The target is a curlin associated repeat-containing protein from Rhizobium.

Target sequence: MSTRTLLFSAAFALVSTAAFAGGNVSVTSQSGNGNVSAIGQVGHGNFAGIGQVGKGNYGQSIQTGRDNISATAQFGKNNQSYTTQAGRDNLSATVQFSHGNYSETTQSGKNNTSVTVQH

Starting nanobody, numbered sequentially along the chain: EVQLVESGGGLVQAGGSLGLSCSASGLTYDPIVSGWYRQAPGKQREFVARIRGSGYISYADTVKGRFTISRDNAKNTVYLQMNSLKPEDTAVYYCSSLLYNFLLYWGQGTLVTVSS

This is the structural model for those sequences.
Amino acid sequence: MSTRTLLFSAAFALVSTAAFAGGNVSVTSQSGNGNVSAIGQVGHGNFAGIGQVGKGNYGQSIQTGRDNISATAQFGKNNQSYTTQAGRDNLSATVQFSHGNYSETTQSGKNNTSVTVQH
Amino acid sequence: EVQLVESGGGLVQAGGSLGLSCSASGLTYDPIVSGWYRQAPGKQREFVARIRGSGYISYADTVKGRFTISRDNAKNTVYLQMNSLKPEDTAVYYCSSLLYNFLLYWGQGTLVTVSS
């Protein structure tokens, strides 16, 4: 178990959790009202993190395979993010600011990298 | 605020070796994953190598066997050792770290030029 969350901004709450080698890890942090997150992980070594600050944000990460990494940060209102990874060693990082943004990321294969920033 | 600074770039002859460093400054440096990416002139940025907090390592097929990523947690530094360099390895090399605030940070890049 490791402690590993550090908050740098007033908009993000401190959260930490631990992981064991070979398993899947999910980390969720929600601050505000009406935020919803959903994480599904099948396989080994996958990491999914969803951080939400604000109102009515929806974040979803679905991972199938090995060692995929998904991280989503939503700041604001009614932002929507959907991430699907199938394969191995794929990385997705999504950050949404303001309100009403929609993001959908699908990665298949290995060693893919996706970076999404919406304002 | 976390800052990433790359160093070690330069001019090297084909077949040579070069070591890159990426130092992190700021609050506690405990990345979910750190990595190296590169961008050749006129090309999109491409994945080179990444190392997870657990120590699990991935490489792009084009560098496997020639490049080695490593990390020194005491120094908050990630390294990329590049051996058997080819002209097609010429690029600006960027380090990145995904932290537990779920934000991906990038360095400014360091230029590697491999001459034939």
């Amino acid at each position: 178990m490791s402690t590993r969350t550090l908050l740098f901004s007033a908009a993000f709450a401190l959260v930490s959790t631990a992981a064991f080698a070979g398993g899947n890890v999910s980390v969720t942090s929600q601050s505000g009202n009406g935020n919803v997150s959903a994480i599904g992980q099948v396989g080994h070594g996958n990491f999914a993190g969803i951080g939400q600050v604000g109102k009515g944000n929806y974040g979803q990460s679905i991972q199938t395979g090995r060692d995929n990494i998904s991280a989503t940060a939503q700041f604001g209102k009614n932002n929507q993010s959907y991430t699907t990874q199938a394969g191995r060693d794929n990385l997705s990082a999504t950050v949404q600011f303001s309100h009403g943004n929609y993001s959908e990321t699908t990665q298949s294969g290995k060693n893919n990298t996706s970076v999404t920033v919406q304002h | 605020e976390v800052q990433l600074v790359e160093s070690g770039g330069g001019l090297v002859q084909a077949g040579g070796s070069l070591g890159l460093s990426c130092s992190a400054s700021g609050l506690t440096y405990d990345p979910i994953v750190s990595g190296w990416y590169r961008q050749a002139p006129g090309k999109q940025r491409e994945f080179v190598a990444r190392i997870r907090g657990s120590g699990y390592i991935s490489y792009a097929d084009t560098v496997k066997g020639r490049f080695t990523i490593s990390r020194d947690n005491a120094k908050n530094t990630v390294y990329l050792q590049m051996n058997s360099l080819k002209p097609e390895d010429t690029a600006v090399y960027y380090c990145s770290s995904l932290l537990y605030n779920f934000l991906l940070y990038w360095g400014q890049g360091t230029l590697v030029t491999v001459s034939s």

Every effect described rests on a computed assessment of a predicted interface, so neither structures nor outcomes are measurements.

The variant Y59T/L104F outperforms the starting design in silico. In the binder's CDR3, L104 lies against the target's strand residues A93 and V115, and phenylalanine keeps both while reaching L91. In CDR2, Y59 makes a backbone hydrogen bond to target N111, which threonine only grazes. Fuller coverage of a nonpolar patch plausibly explains the gain, although the changes are not tested separately. Both are carried forward as the baseline.

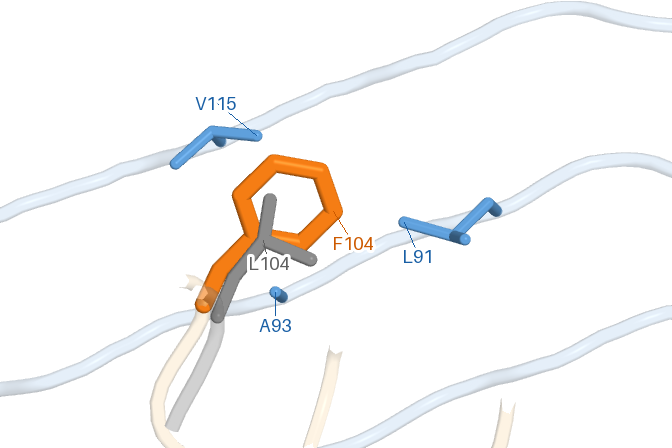
L104F beside target L91, A93 and V115, with the old side chain in gray, the new one in orange and target residues in blue. Only one of the repeated predictions is pictured each time, with dashes for its possible hydrogen bonds; the description keeps to bonds found in a majority of the models.

R52L, in CDR2, underperforms the baseline by a wide margin in silico. The arginine forms a salt bridge with target D67, donates a hydrogen bond to the backbone of G45 and rests against I69. Leucine retains only the I69 contact, which suggests that the charged, hydrogen-bonding tip supplies much of this residue's value.

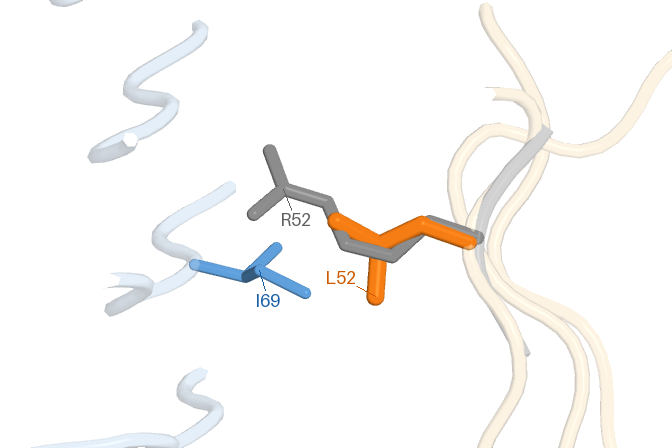
R52L near target I69, with the old binder overlaid on the new pose.

With Y56N, also in CDR2, the design performs on a par with the baseline in silico. The tyrosine lies against the target's loop residues D67 and D89 and hydrogen-bonds to both. Asparagine keeps just the bond to D67, so the ring appears dispensable. The baseline retains tyrosine.

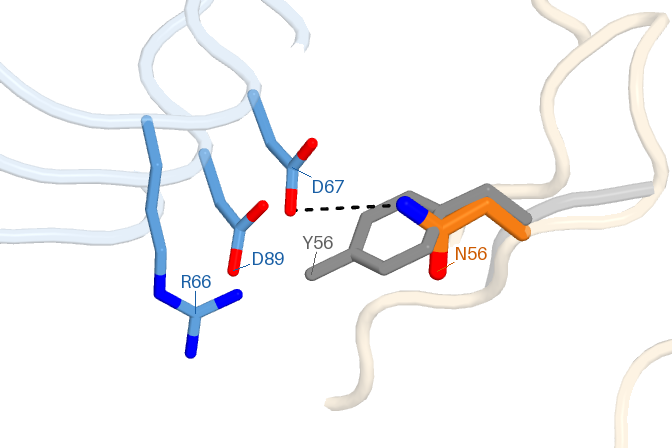
Y56N with target R66, D67 and D89.

Y56D likewise matches the baseline in silico and is not adopted. The tyrosine's interactions give way to a negative charge close to target D67. Like charges would be expected to repel, and the contacts do not explain why no penalty appears.

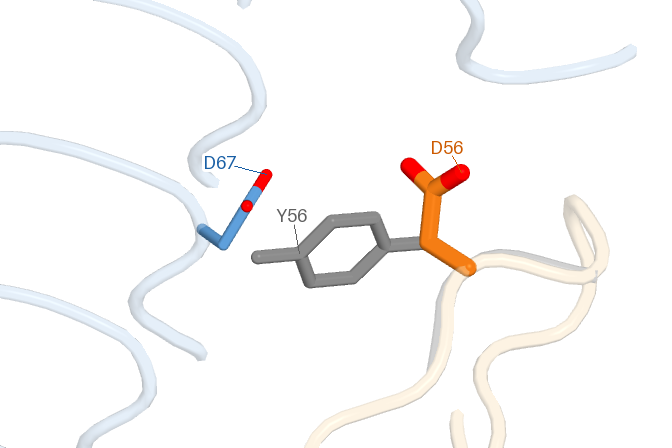
Y56D beside target D67, with the old binder overlaid on the new pose.

The pair V33L/F104I underperforms heavily in silico. Binder position 33, in CDR1, touches target I69 as either valine or leucine. Isoleucine at 104 keeps A93 and V115 but gives up L91. Elsewhere, hydrogen bonds from binder Y37 to target T113 and from binder Y56 to target D67 disappear. The smaller residue at 104 may be responsible, but a contribution from the bulkier L33 cannot be excluded.

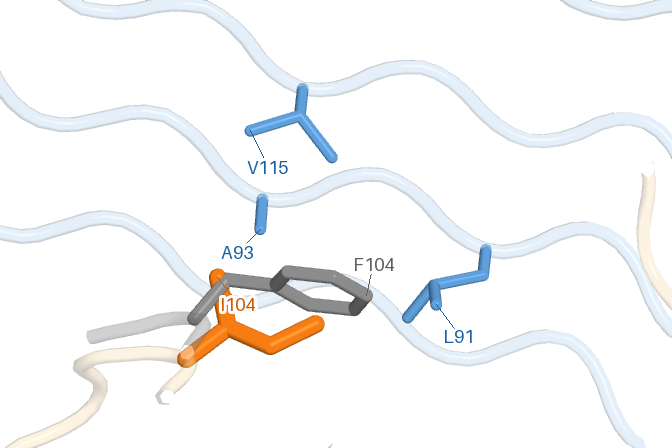
F104I with target L91, A93 and V115.

For S58T/F104S, the result in silico is severe underperformance. In CDR2, threonine preserves the serine's hydrogen bond and close fit to target D89. Serine at 104, however, leaves L91 and V115 and scarcely reaches A93, and the bond between binder Y37 and target T113 is again lost. A small polar group is a poor cover for a hydrophobic patch, making F104S the likelier cause.

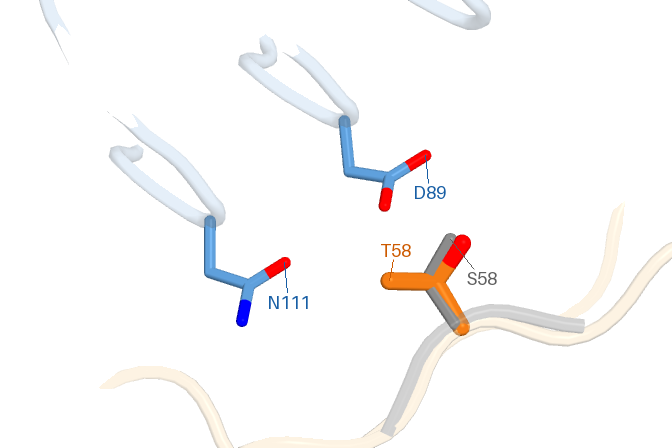
S58T with target D89 and N111.

L98F, in CDR3, greatly underperforms in silico. The leucine sits against A71 on a target strand, whereas the phenylalanine variant cannot be placed reliably on the target. There may be too little room for a rigid ring, though without a trustworthy pose this remains conjecture.

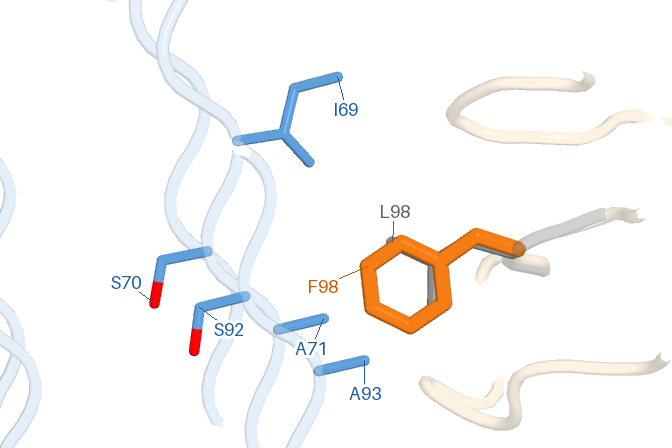
L98F near target I69, S70, A71, S92 and A93, with the variant overlaid on the earlier design's pose.

The CDR3 variant F102Y/L103M underperforms the baseline in silico. Binder F102 spreads across target V27, F47, G49, I50, G51, A71 and T72, a surface where glycines and alanine let a ring lie close to the strands. Tyrosine loses V27 and F47 and picks up A73, while methionine at 103 keeps the leucine's contact with target V95. Binder R52 also trades its salt bridge with target D67 for a backbone hydrogen bond. The added hydroxyl may displace the ring, but its effect is not isolated.

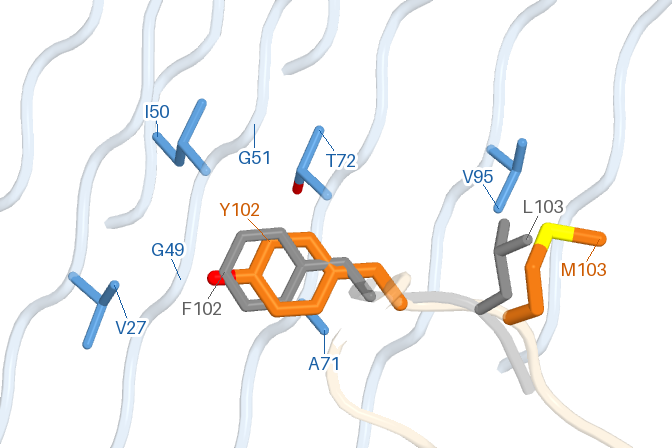
F102Y/L103M with target V27, G49, I50, G51, A71, T72 and V95.

Shortening a CDR1 side chain with I32V leaves performance in silico about level. Valine meets the target's F47 just as isoleucine does, and although binder F102 loses touch with target T72, the missing methyl group seems to matter little. Isoleucine stays in the baseline.

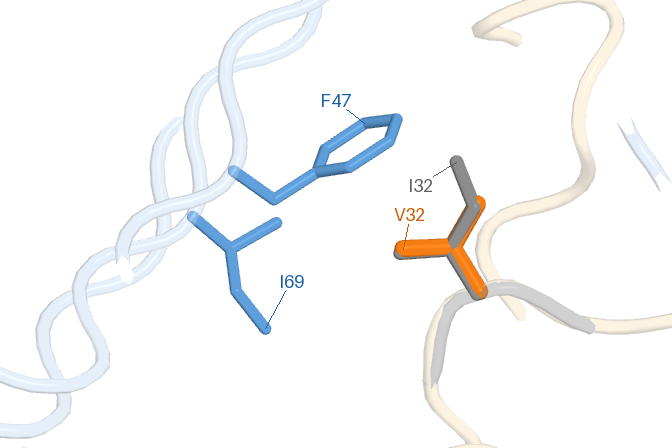
I32V with target F47 and I69, with the old binder overlaid on the new pose.

R52M/F102I underperforms drastically in silico. No dependable pose emerges, so the new contacts are unknown. Methionine cannot reproduce the arginine's salt bridge to target D67, and branched isoleucine lacks the flat face that phenylalanine presents to target G49 and G51. Given the result for R52L, the change at 52 might suffice, leaving the cost of F102I uncertain.

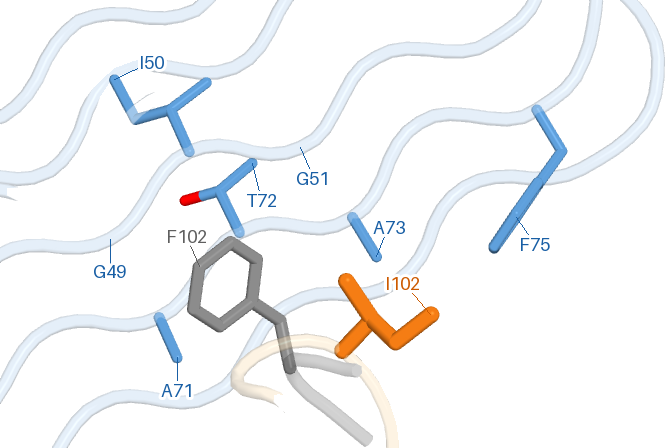
F102I near target G49, I50, G51, A71, T72, A73 and F75, with the variant overlaid on the earlier design's pose.

In silico, Y56L/Y100G neither outperforms nor underperforms the baseline appreciably. Leucine at 56 touches target D67 without the tyrosine's hydrogen bonds. In CDR3, Y100 leans on the target's F47, while glycine merely brushes F12 in a target helix. Neither tyrosine seems essential in this setting, and neither change is kept.

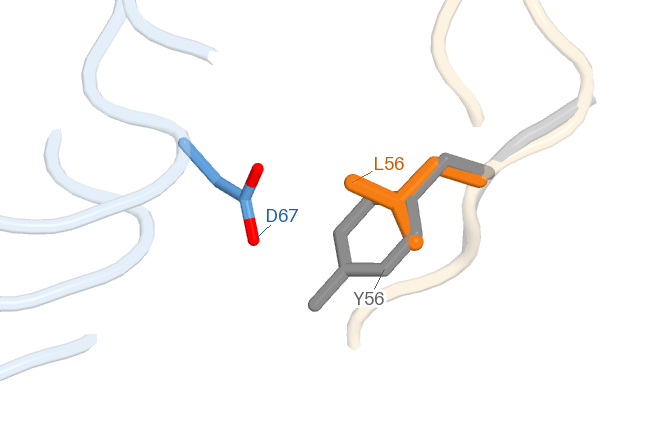
Y56L beside target D67, with the old binder overlaid on the new pose.

L103F performs much like the baseline in silico. The ring maintains the leucine's contact with target V95 and extends to F97. This CDR3 position evidently has room for a larger hydrophobic group, but the extra contact brings no clear benefit, and leucine remains.

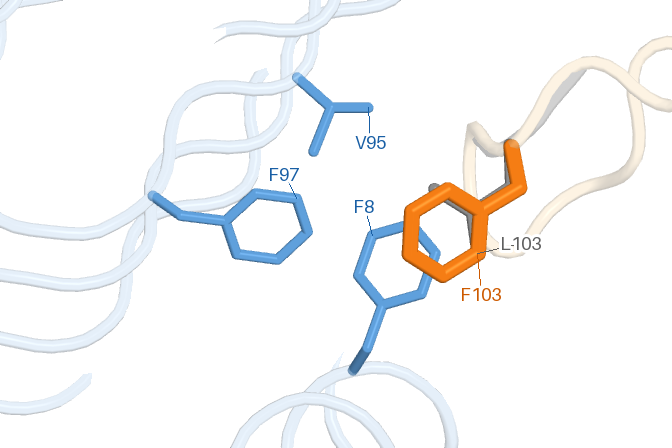
L103F with target F8, V95 and F97, with the old binder overlaid on the new pose.

R52Y/T59H markedly underperforms in silico. Tyrosine at 52 touches target F20 and I69 and hydrogen-bonds to the backbone of D67, but it cannot form the arginine's salt bridge. Histidine at 59 finds no consistent partner, where threonine grazed target N111. The binder shifts, and its Y56 and S58 both lose interactions with target D89. Loss of the positive charge at 52 is a plausible cause, in keeping with the earlier replacements there.

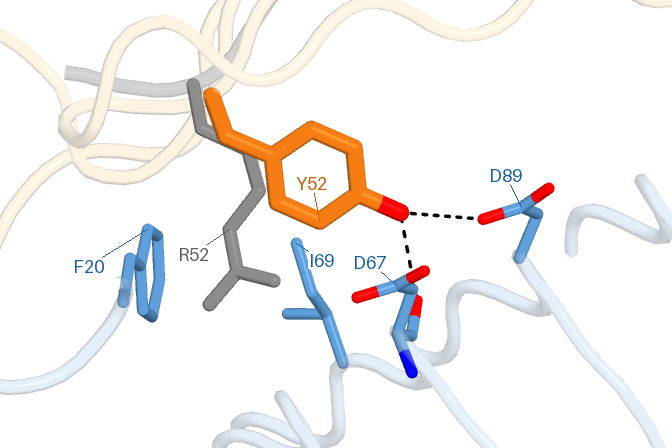
R52Y with target F20, D67, I69 and D89, with the old binder overlaid on the new pose.

The CDR2 pair R50K/Y56R outperforms the baseline in silico. Lysine at 50 keeps the arginine's hydrogen bond to the backbone of target D89 and settles against that residue, giving up L91 and T113. Arginine at 56 replaces the tyrosine's hydrogen bonds with salt bridges to target D67 and D89, and binder Y100 gains contact with target V15. Better charge pairing is a reasonable explanation, but position 56 tolerated even aspartate, and K50 may share the credit. Both changes enter the baseline.

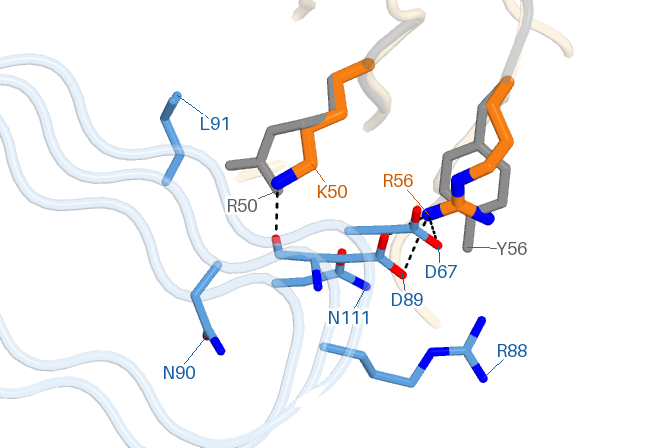
R50K/Y56R with target D67, R88, D89, N90, L91 and N111, with the old binder overlaid on the new pose.

Against this baseline, Y100N/F104V underperforms in silico. Binder Y100 now contacts target V15, S16 and F47, whereas asparagine only skims F12 and A13. Valine at 104 holds V115 but loses L91 and A93. Since glycine was tolerated at 100 in an earlier background, reduced coverage at 104 is the more likely explanation, though both changes remove contact surface.

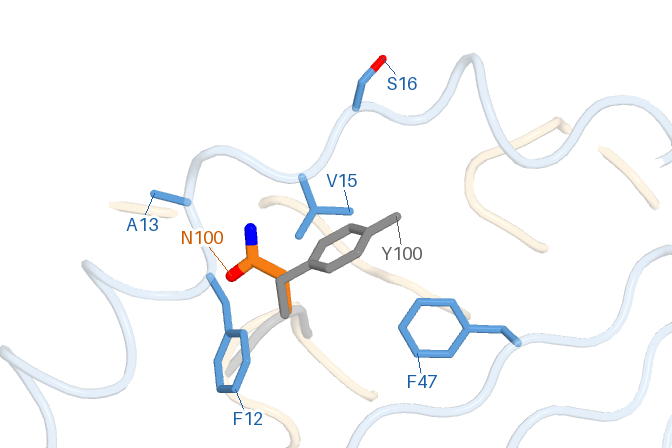
Y100N with target F12, A13, V15, S16 and F47.

S54W, in CDR2, outperforms the baseline in silico. Serine hardly reaches target F20, while tryptophan lies against both F20 and the target's F47. Binder N101 loses contact with target F8, but the broad indole ring probably more than compensates by covering aromatic surface. This single change is carried forward.

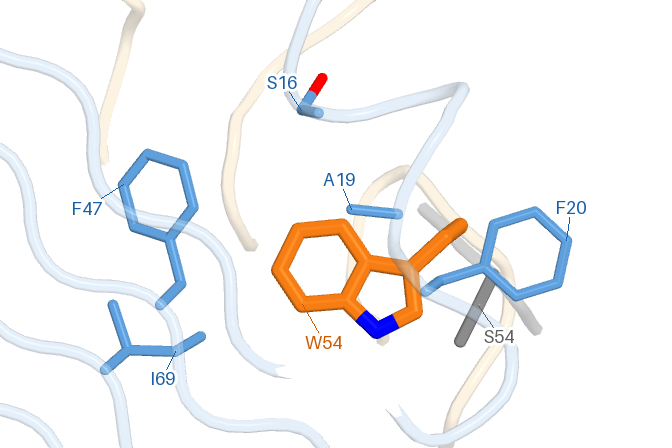
S54W with target S16, A19, F20, F47 and I69.

The best design overall combines R50K/S54W/Y56R/Y59T/L104F. It outperforms the starting nanobody by a large margin in silico, and its interface is predicted with confidence.

Final sequence: EVQLVESGGGLVQAGGSLGLSCSASGLTYDPIVSGWYRQAPGKQREFVAKIRGWGRISTADTVKGRFTISRDNAKNTVYLQMNSLKPEDTAVYYCSSLLYNFLFYWGQGTLVTVSS

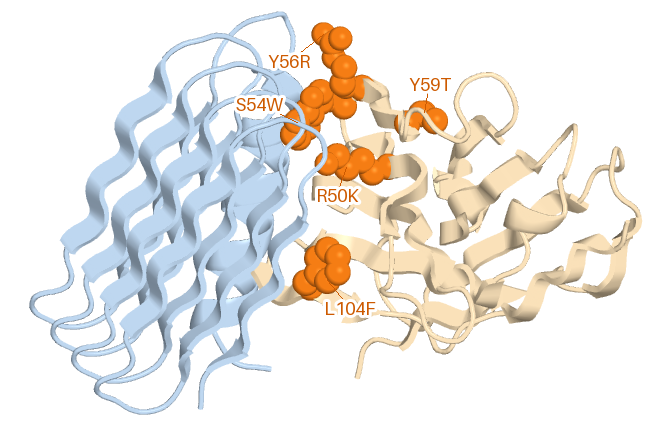
The whole final complex, with the target in pale blue, the binder in pale orange and the side chains that differ from the start as orange spheres.

The predictions favor a binder that covers the target's nonpolar strands with well-fitted hydrophobic side chains. Binder F102 lies over the surface around target G49, G51 and A71, F104 spans target L91, A93 and V115, and L98 meets target A71. W54 adds aromatic contact with the target's F20 and F47, a gain traceable to one change.

At the target's acidic loops, the predictions favor positive charge, above all arginine at 52. In the final model, binder R52 pairs with target D89 and hydrogen-bonds to the backbone of D67, R56 pairs with D67, and K50 and S58 hydrogen-bond to D89. Unaltered framework contacts, from binder Y37 to target T113 and from binder D61 to target K110, complete the polar support.

Binder positions 32, 56 and 103, and probably 100, allow more freedom. The predictions disfavor an uncharged residue at 52 and phenylalanine at 98. On the less direct evidence of paired changes, they also argue against replacing F102 or putting a smaller side chain at 104.